Minibinder variants against a bacterial four-helix bundle protein

Target sequence: MQTNPRKKFRFRQFRVYKDARKFAQELKEFSKKKFPKEEVFGLKSQLWRALDSIILNIAEGSDRGTDKDFALFLNRSHTSLNEVVACLDVALDNHYITLEENQIYILKAVDLADQLTAFRESLLKNPTK

Starting binder, 63 residues: MPNRTPEQNTRIAYGLAQAVMAVRSGTMPIEEAERLLALFRDNPDHESFARVLRRARRRLARQ

Structure prediction before any mutation:
């Protein structure tokens, strides 16, 4: 009998996890097109680490012993998302991206932030652990 | 139907984003932003923006 992989790694089914992965992929591809080569170890590297941290904190938090601990990890994901927004503003200020591009991705970041907040509030409102 | 260029899609997405942000700041009626989003369901960024607007709708319904 095969083990059902979805039961062992339940975080993979969270909408916020799927959306964080899509958001990260989109921004990584965008930064490859728009950020100059000189930023490979600078702003681009910082952006990519922050994007990955959003995803990884959701995954890690999902297996914590309490809902309160899970909520703390979702806060870490939100903090990393704030860093992504700051990177987009620095990219705008350096003229790597346009105001239009900055505003589009900021609203996508707002969508993801709202999902993180709603998830965290649900965990804290009705804790089961 | 004609395919939009990436530049046209970006301009539309920017307009939609401005409308959604205006709803959040209280300077545009939510019905107007909903109508604009419905006109551009084919925009690549539509779903993310629609989710933000639906959350705003739910927030208003509780008030």
């Amino acid at each position: 009998m095969q083990t059902n992989p979805r039961k062992k790694f339940r975080f993979r089914q969270f909408r916020v996890y799927k959306d964080a992965r899509k958001f990260a992929q989109e921004l990584k591809e965008f930064s490859k097109k728009k950020f100059p080569k000189e930023e490979v170890f600078g702003l681009k590297s910082q952006l990519w680490r922050a994007l990955d941290s959003i995803i990884l904190n959701i995954a890690e938090g999902s297996d914590r012993g309490t809902d309160k601990d899970f909520a703390l990890f979702l806060n870490r994901s939100h903090t990393s998302l704030n860093e992504v927004v700051a990177c987009l503003d620095v990219a705008l200020d350096n003229h790597y991206i346009t105001l239009e591009e900055n505003q589009i991705y900021i609203l996508k970041a707002v969508d993801l932030a709202d999902q993180l907040t709603a998830f965290r509030e649900s965990l804290l409102k009705n804790p089961t652990k | 139907m004609p395919n939009r260029t990436p530049e046209q899609n970006t301009r539309i997405a920017y307009g939609l984003a401005q409308a959604v942000m205006a709803v959040r700041s209280g300077t545009m009626p939510i019905e107007e932003a909903e109508r604009l989003l419905a006109l551009f369901r084919d925009n690549p960024d539509h779903e993310s923006f629609a989710r933000v607007l639906r959350r705003a709708r739910r927030r208003l319904a509780r008030q």

The site lay on a helical face of the target, where nonpolar I104, L107 and V110 sat among polar and charged residues, including E100, Q103, K108, D111, D114 and D19. The binder met it with helices 1 and 3. All structures and changes in binding came from computation, and none was checked by experiment.

Mutations refer to the binder. Each variant was built on and compared with the reference, the best design so far, which was initially the starting binder.

Variant 1. F49A with R55K scored far below the reference. In helix 3, F49 had packed against target I104 and L107, while R55 formed salt bridges with target D111 and D114. Alanine removed the ring, and lysine kept the charge without arginine's broad hydrogen-bonding group. Either could have mattered, as no reliable pose emerged.

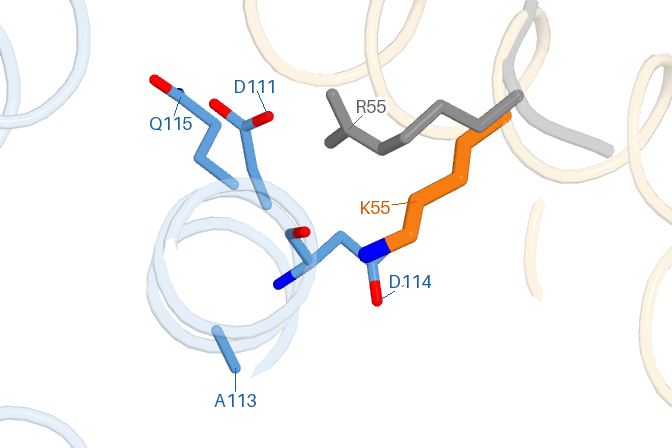
R55K overlaid on the reference pose near target D111 and D114, with the old side chain gray, the new one orange and target residues blue. Only one of the repeated predictions is pictured each time, with dashes for its possible hydrogen bonds; the text counts only contacts that most of the models share.

Variant 2. T10A with T27S was predicted to destabilize the complex. T10 in helix 1 had only grazed target E100 and I104, and loop residue T27 had no steady contact. The variant's placement was uncertain, and such sparse contacts did not explain the drop.

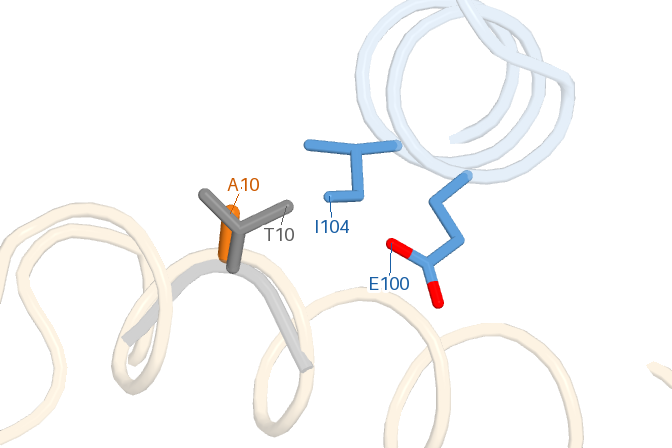
T10A overlaid on the reference pose beside target E100 and I104.

Variant 3. F49M and R55E together scored below the reference, with no dependable pose. Methionine offered target I104 and L107 a flexible chain in place of a ring. Glutamate reversed the charge that had paired with target D111 and D114, making repulsion a plausible contributor.

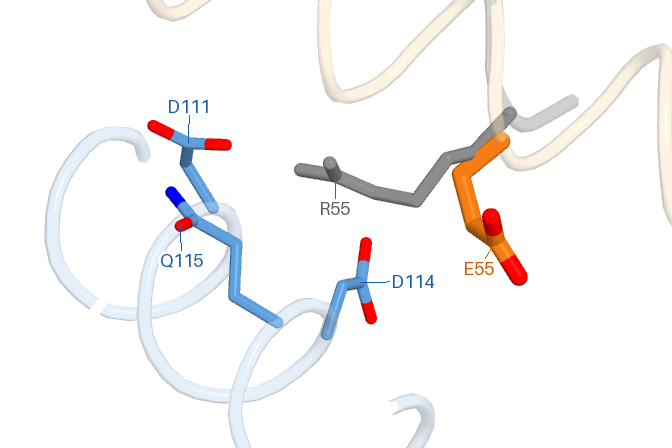
R55E with target D111, D114 and Q115.

Variant 4. Y14K with R51E also scored below the reference. Y14 in helix 1 had rested on target E100, Q103 and I104, and R51 in helix 3 had bridged to target D19 and D111, despite lying near target R15. The binding mode was unresolved, but losing the ring or facing those aspartates with an acid may have been costly.

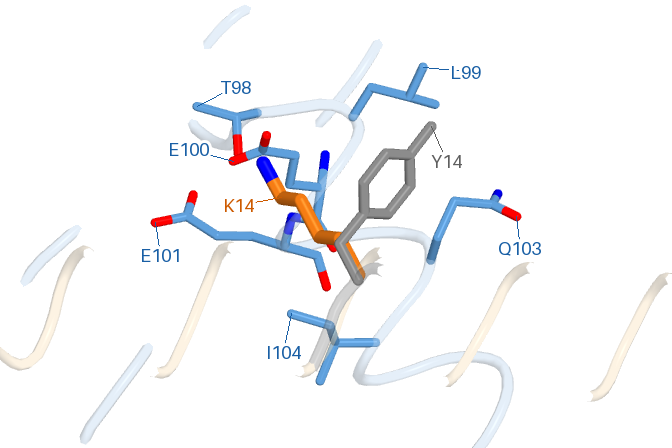
Y14K overlaid on the reference pose near target E100, Q103 and I104.

Variant 5. A13Q plus R55K was predicted to destabilize the complex strongly. The small A13 in helix 1 had sat against target I104, where a longer, polar glutamine might fit poorly. No trustworthy pose was found. R55K had now appeared in two large drops, though never alone.

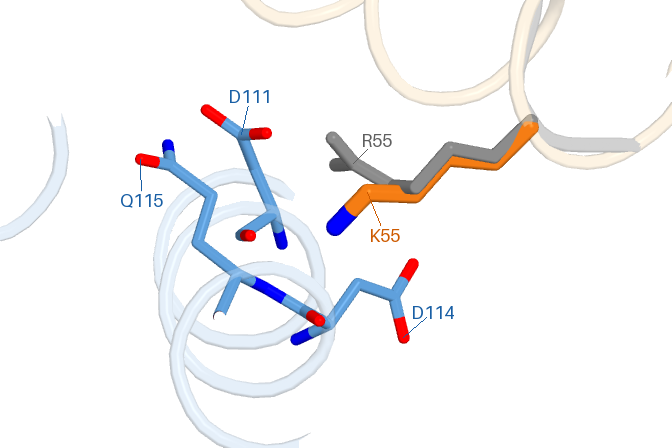
R55K overlaid on the reference pose near target D111, D114 and Q115.

Variant 6. Y14L with V20M fell far below the reference in score and could not be placed with confidence. Leucine removed the flat ring from target E100, Q103 and I104, and methionine lengthened a helix 1 side chain already touching target L107. Both were hydrophobic, suggesting that shape mattered too.

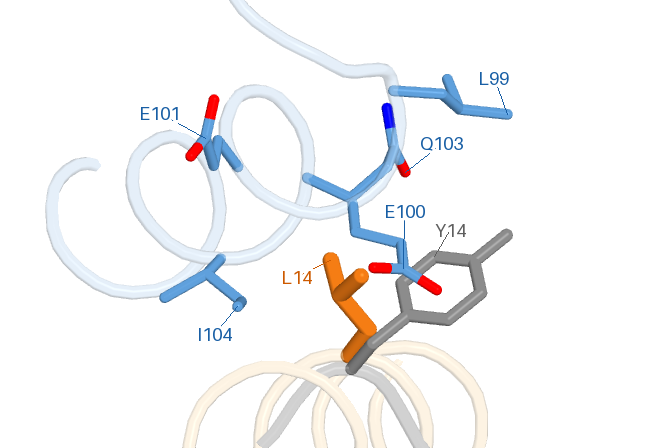
Y14L overlaid on the reference pose near target E100, Q103 and I104.

Variant 7. For R11A with R24Q, the prediction was a less stable complex. In helix 1, R11 had just brushed target E100, whereas R24 had formed a salt bridge with target D114. Removing positive charge near these acids may have weakened attraction, although the pose was too uncertain to tell.

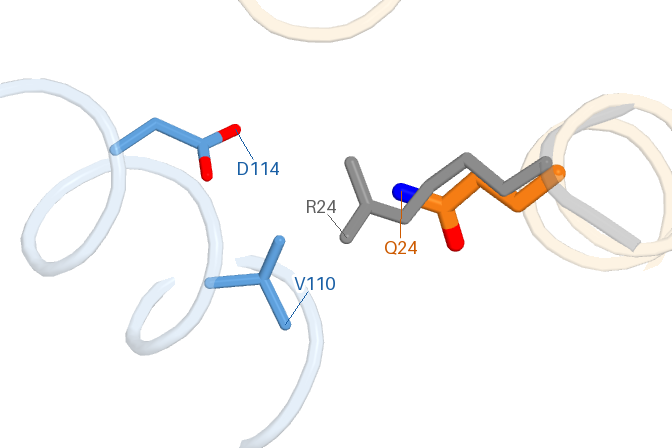
R24Q overlaid on the reference pose near target V110 and D114.

Variant 8. S48Y with R51H scored below the reference and gave no clear docking arrangement. S48 in helix 3 had lightly touched target K108 and D111, and tyrosine may have crowded that spot. Histidine, shorter than arginine and mostly neutral, was unlikely to preserve the salt bridges to target D19 and D111.

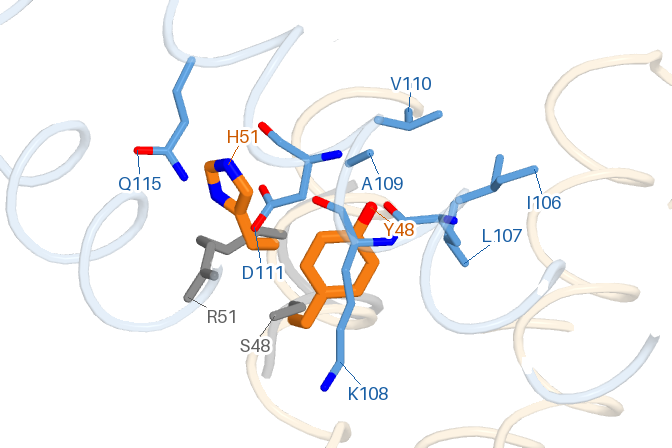
S48Y and R51H overlaid on the reference pose near target L107, K108 and D111.

Variant 9. R24E and R55G were together predicted to destabilize the complex. Both arginines had paired with target D114, and R55 also with D111. No firm pose showed the consequences, but glutamate could repel D114, and glycine removed a side chain and might loosen helix 3.

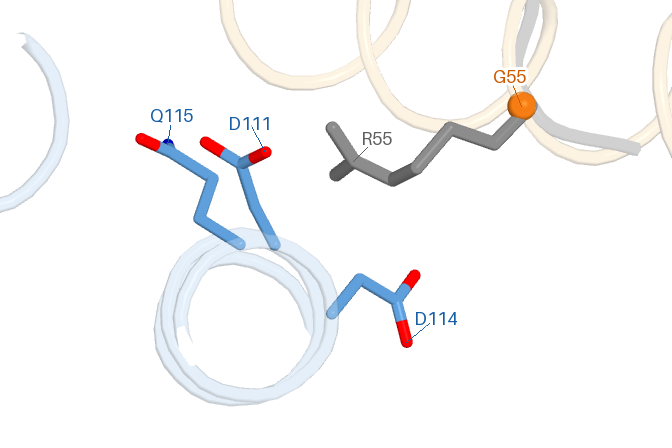
R55G overlaid on the reference pose near target D111 and D114.

Variant 10. A17T with D45E scored below the reference, leaving the pose in doubt. Threonine brought a hydroxyl to the helix 1 position that had packed on target L107. D45 in helix 3 had packed against target K108 and formed a salt bridge with it; glutamate's extra length may have disturbed that pairing.

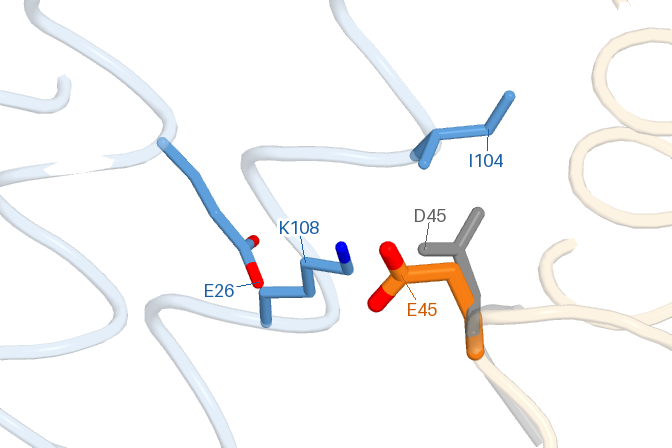
D45E overlaid on the reference pose near target E26, I104 and K108.

Variant 11. A lower score than the reference followed A17S with V20I. Both original residues had touched target L107. Serine added polarity and isoleucine added bulk, either of which might have upset this packing, but the variant had no convincing pose.

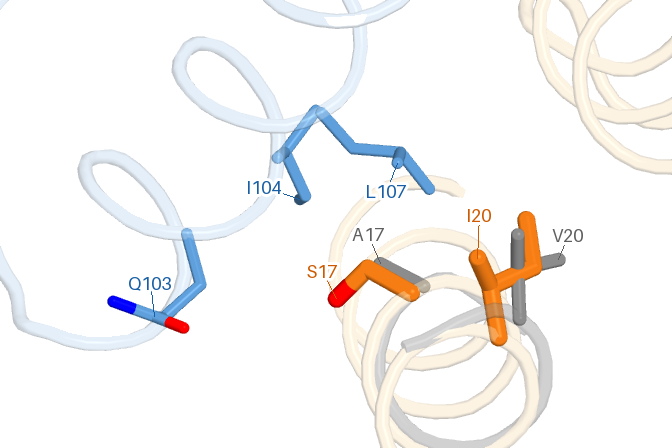
A17S and V20I overlaid on the reference pose near target Q103, I104 and L107.

Variant 12. D45N with S48G was predicted to destabilize the complex substantially. Asparagine removed the charge that had paired with target K108, and glycine, at the light contact with K108 and D111, may have made helix 3 more flexible. The binder's position could not be established.

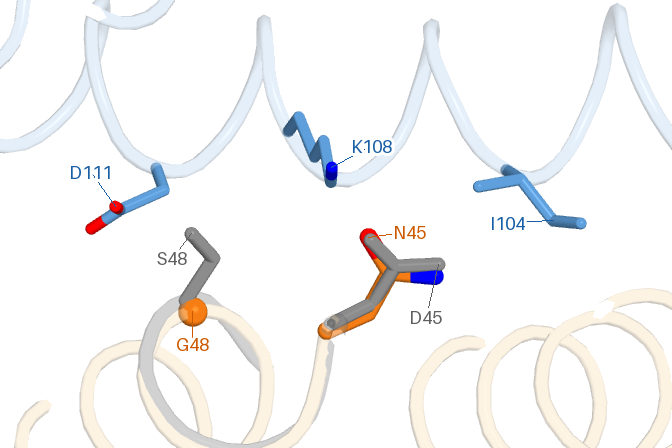
D45N and S48G overlaid on the reference pose near target K108 and D111.

Variant 13. A17V with S48A scored above the reference, and both mutations were carried forward. V17 reached target Q103 and I104 as well as L107, and A48 packed on target D111, which serine had only skimmed. Valine resembles threonine in shape but lacks the hydroxyl, so nonpolar bulk probably suited position 17, though its effect was not isolated. The gain came even as binder M21 lost contact with target L107 and binder R24 lost its bridge to D114.

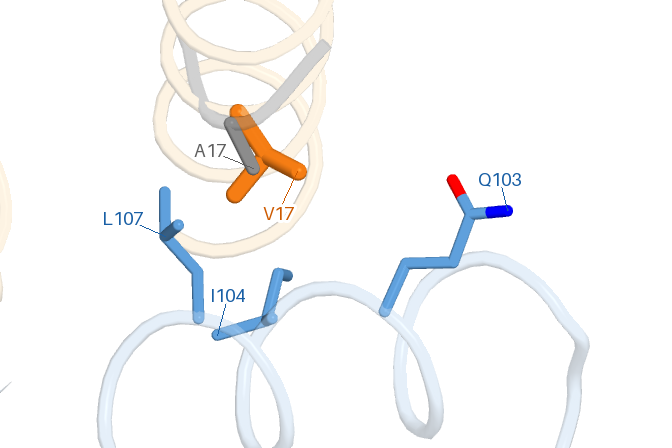
A17V with target Q103, I104 and L107.

Variant 14. Y14F with F49R scored far below the new reference, without a credible pose. Phenylalanine retained the ring that had lain on target E100, Q103 and I104. Arginine put a charge where F49 had packed on target L107, which seemed the likelier problem.

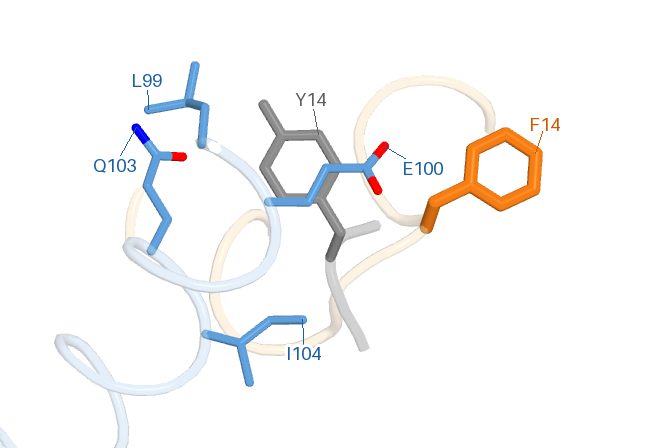
Y14F overlaid on the reference pose near target E100, Q103 and I104.

Variant 15. Q8E with Y14F was predicted to stabilize the complex, and this design became the reference. F14 kept tyrosine's contacts with target E100, Q103 and I104, while position 8 in helix 1 had no steady target contact before or after. The contacts did not explain the gain, but the hydroxyl appeared dispensable, pointing further to F49R in variant 14.

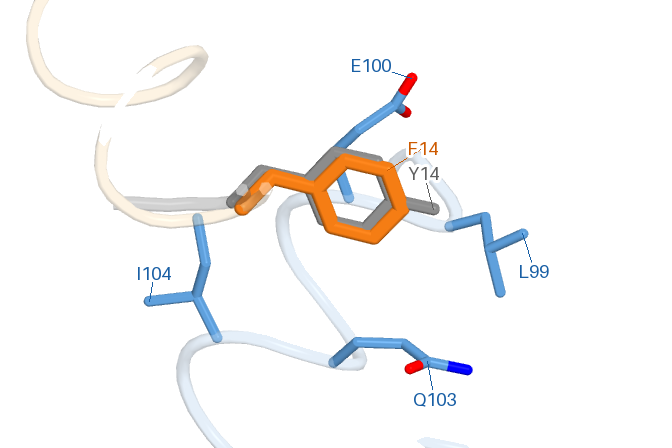
Y14F with target E100, Q103 and I104.

Variant 16. V52T with R55E scored well below the reference, a large drop with no reliable pose. V52 in helix 3 had packed on target L107, V110 and D111. Threonine made that largely nonpolar contact more polar, while glutamate again set negative charge against target D111 and D114.

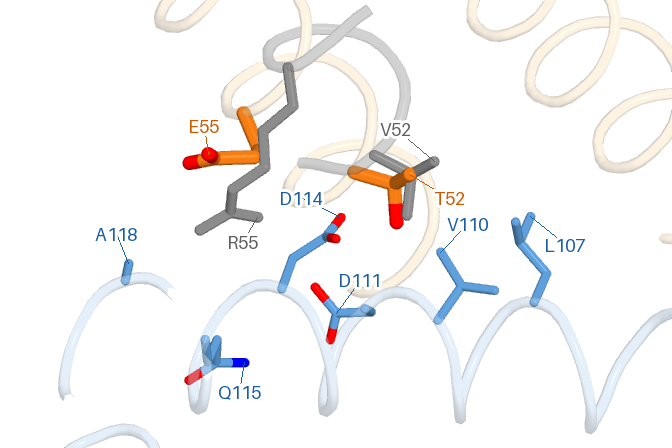
V52T and R55E with target L107, V110, D111 and D114.

Variant 17. V23A with F49I scored above the reference, and both were kept. Position 23 in helix 1 made no steady target contact either way, and I49 packed on target L107 as phenylalanine had. Binder M21 regained L107, R24 regained its bridge to D114, and A48 shifted from D111 to K108. Binder F14 left I104, and binder D45 no longer lay near the like-charged target E26. The gain may have reflected this broader resettling and could not be assigned to either mutation.

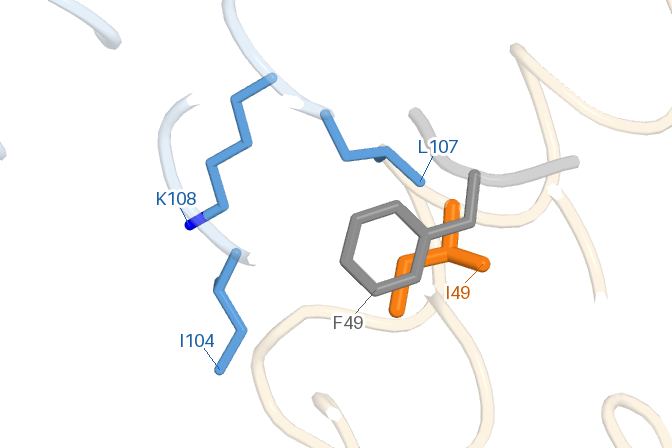
F49I with target I104, L107 and K108.

Variant 17 was the best design overall. Carrying Q8E, Y14F, A17V, V23A, S48A and F49I, it scored far above the starting binder and had a confidently predicted interface.

Final binder: MPNRTPEENTRIAFGLVQAVMAARSGTMPIEEAERLLALFRDNPDHEAIARVLRRARRRLARQ

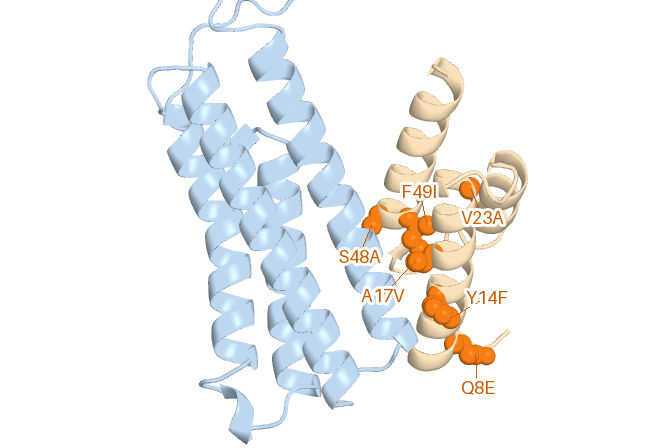
The final complex, with the target pale blue, the binder pale orange and side chains that differ from the start as orange spheres.

The predictions favored a nonpolar center over target I104 and L107. Binder A13 and V17 covered I104, while V17, V20, M21, I49 and V52 gathered around L107. Valine at 17 and isoleucine at 49 suited this region, alongside an aromatic ring at 14 against target E100 and Q103 and a small alanine at 48 against K108.

Around that center, they favored complementary charges: binder R24 with target D114, R51 with D19 and D111, and D45 with K108. Arginine was also preferred at 55, although in the final model it packed on D114 without a salt bridge.

They disfavored polar or charged residues at 13, 17, 49 and 52, loss of the ring at 14, longer side chains at 20, alanine or methionine at 49, and glycine or tyrosine at 48. Every variant that replaced R24, D45, R51 or R55 scored lower, even when the charge was kept. Because mutations always came in pairs, each single-position preference remains an inference.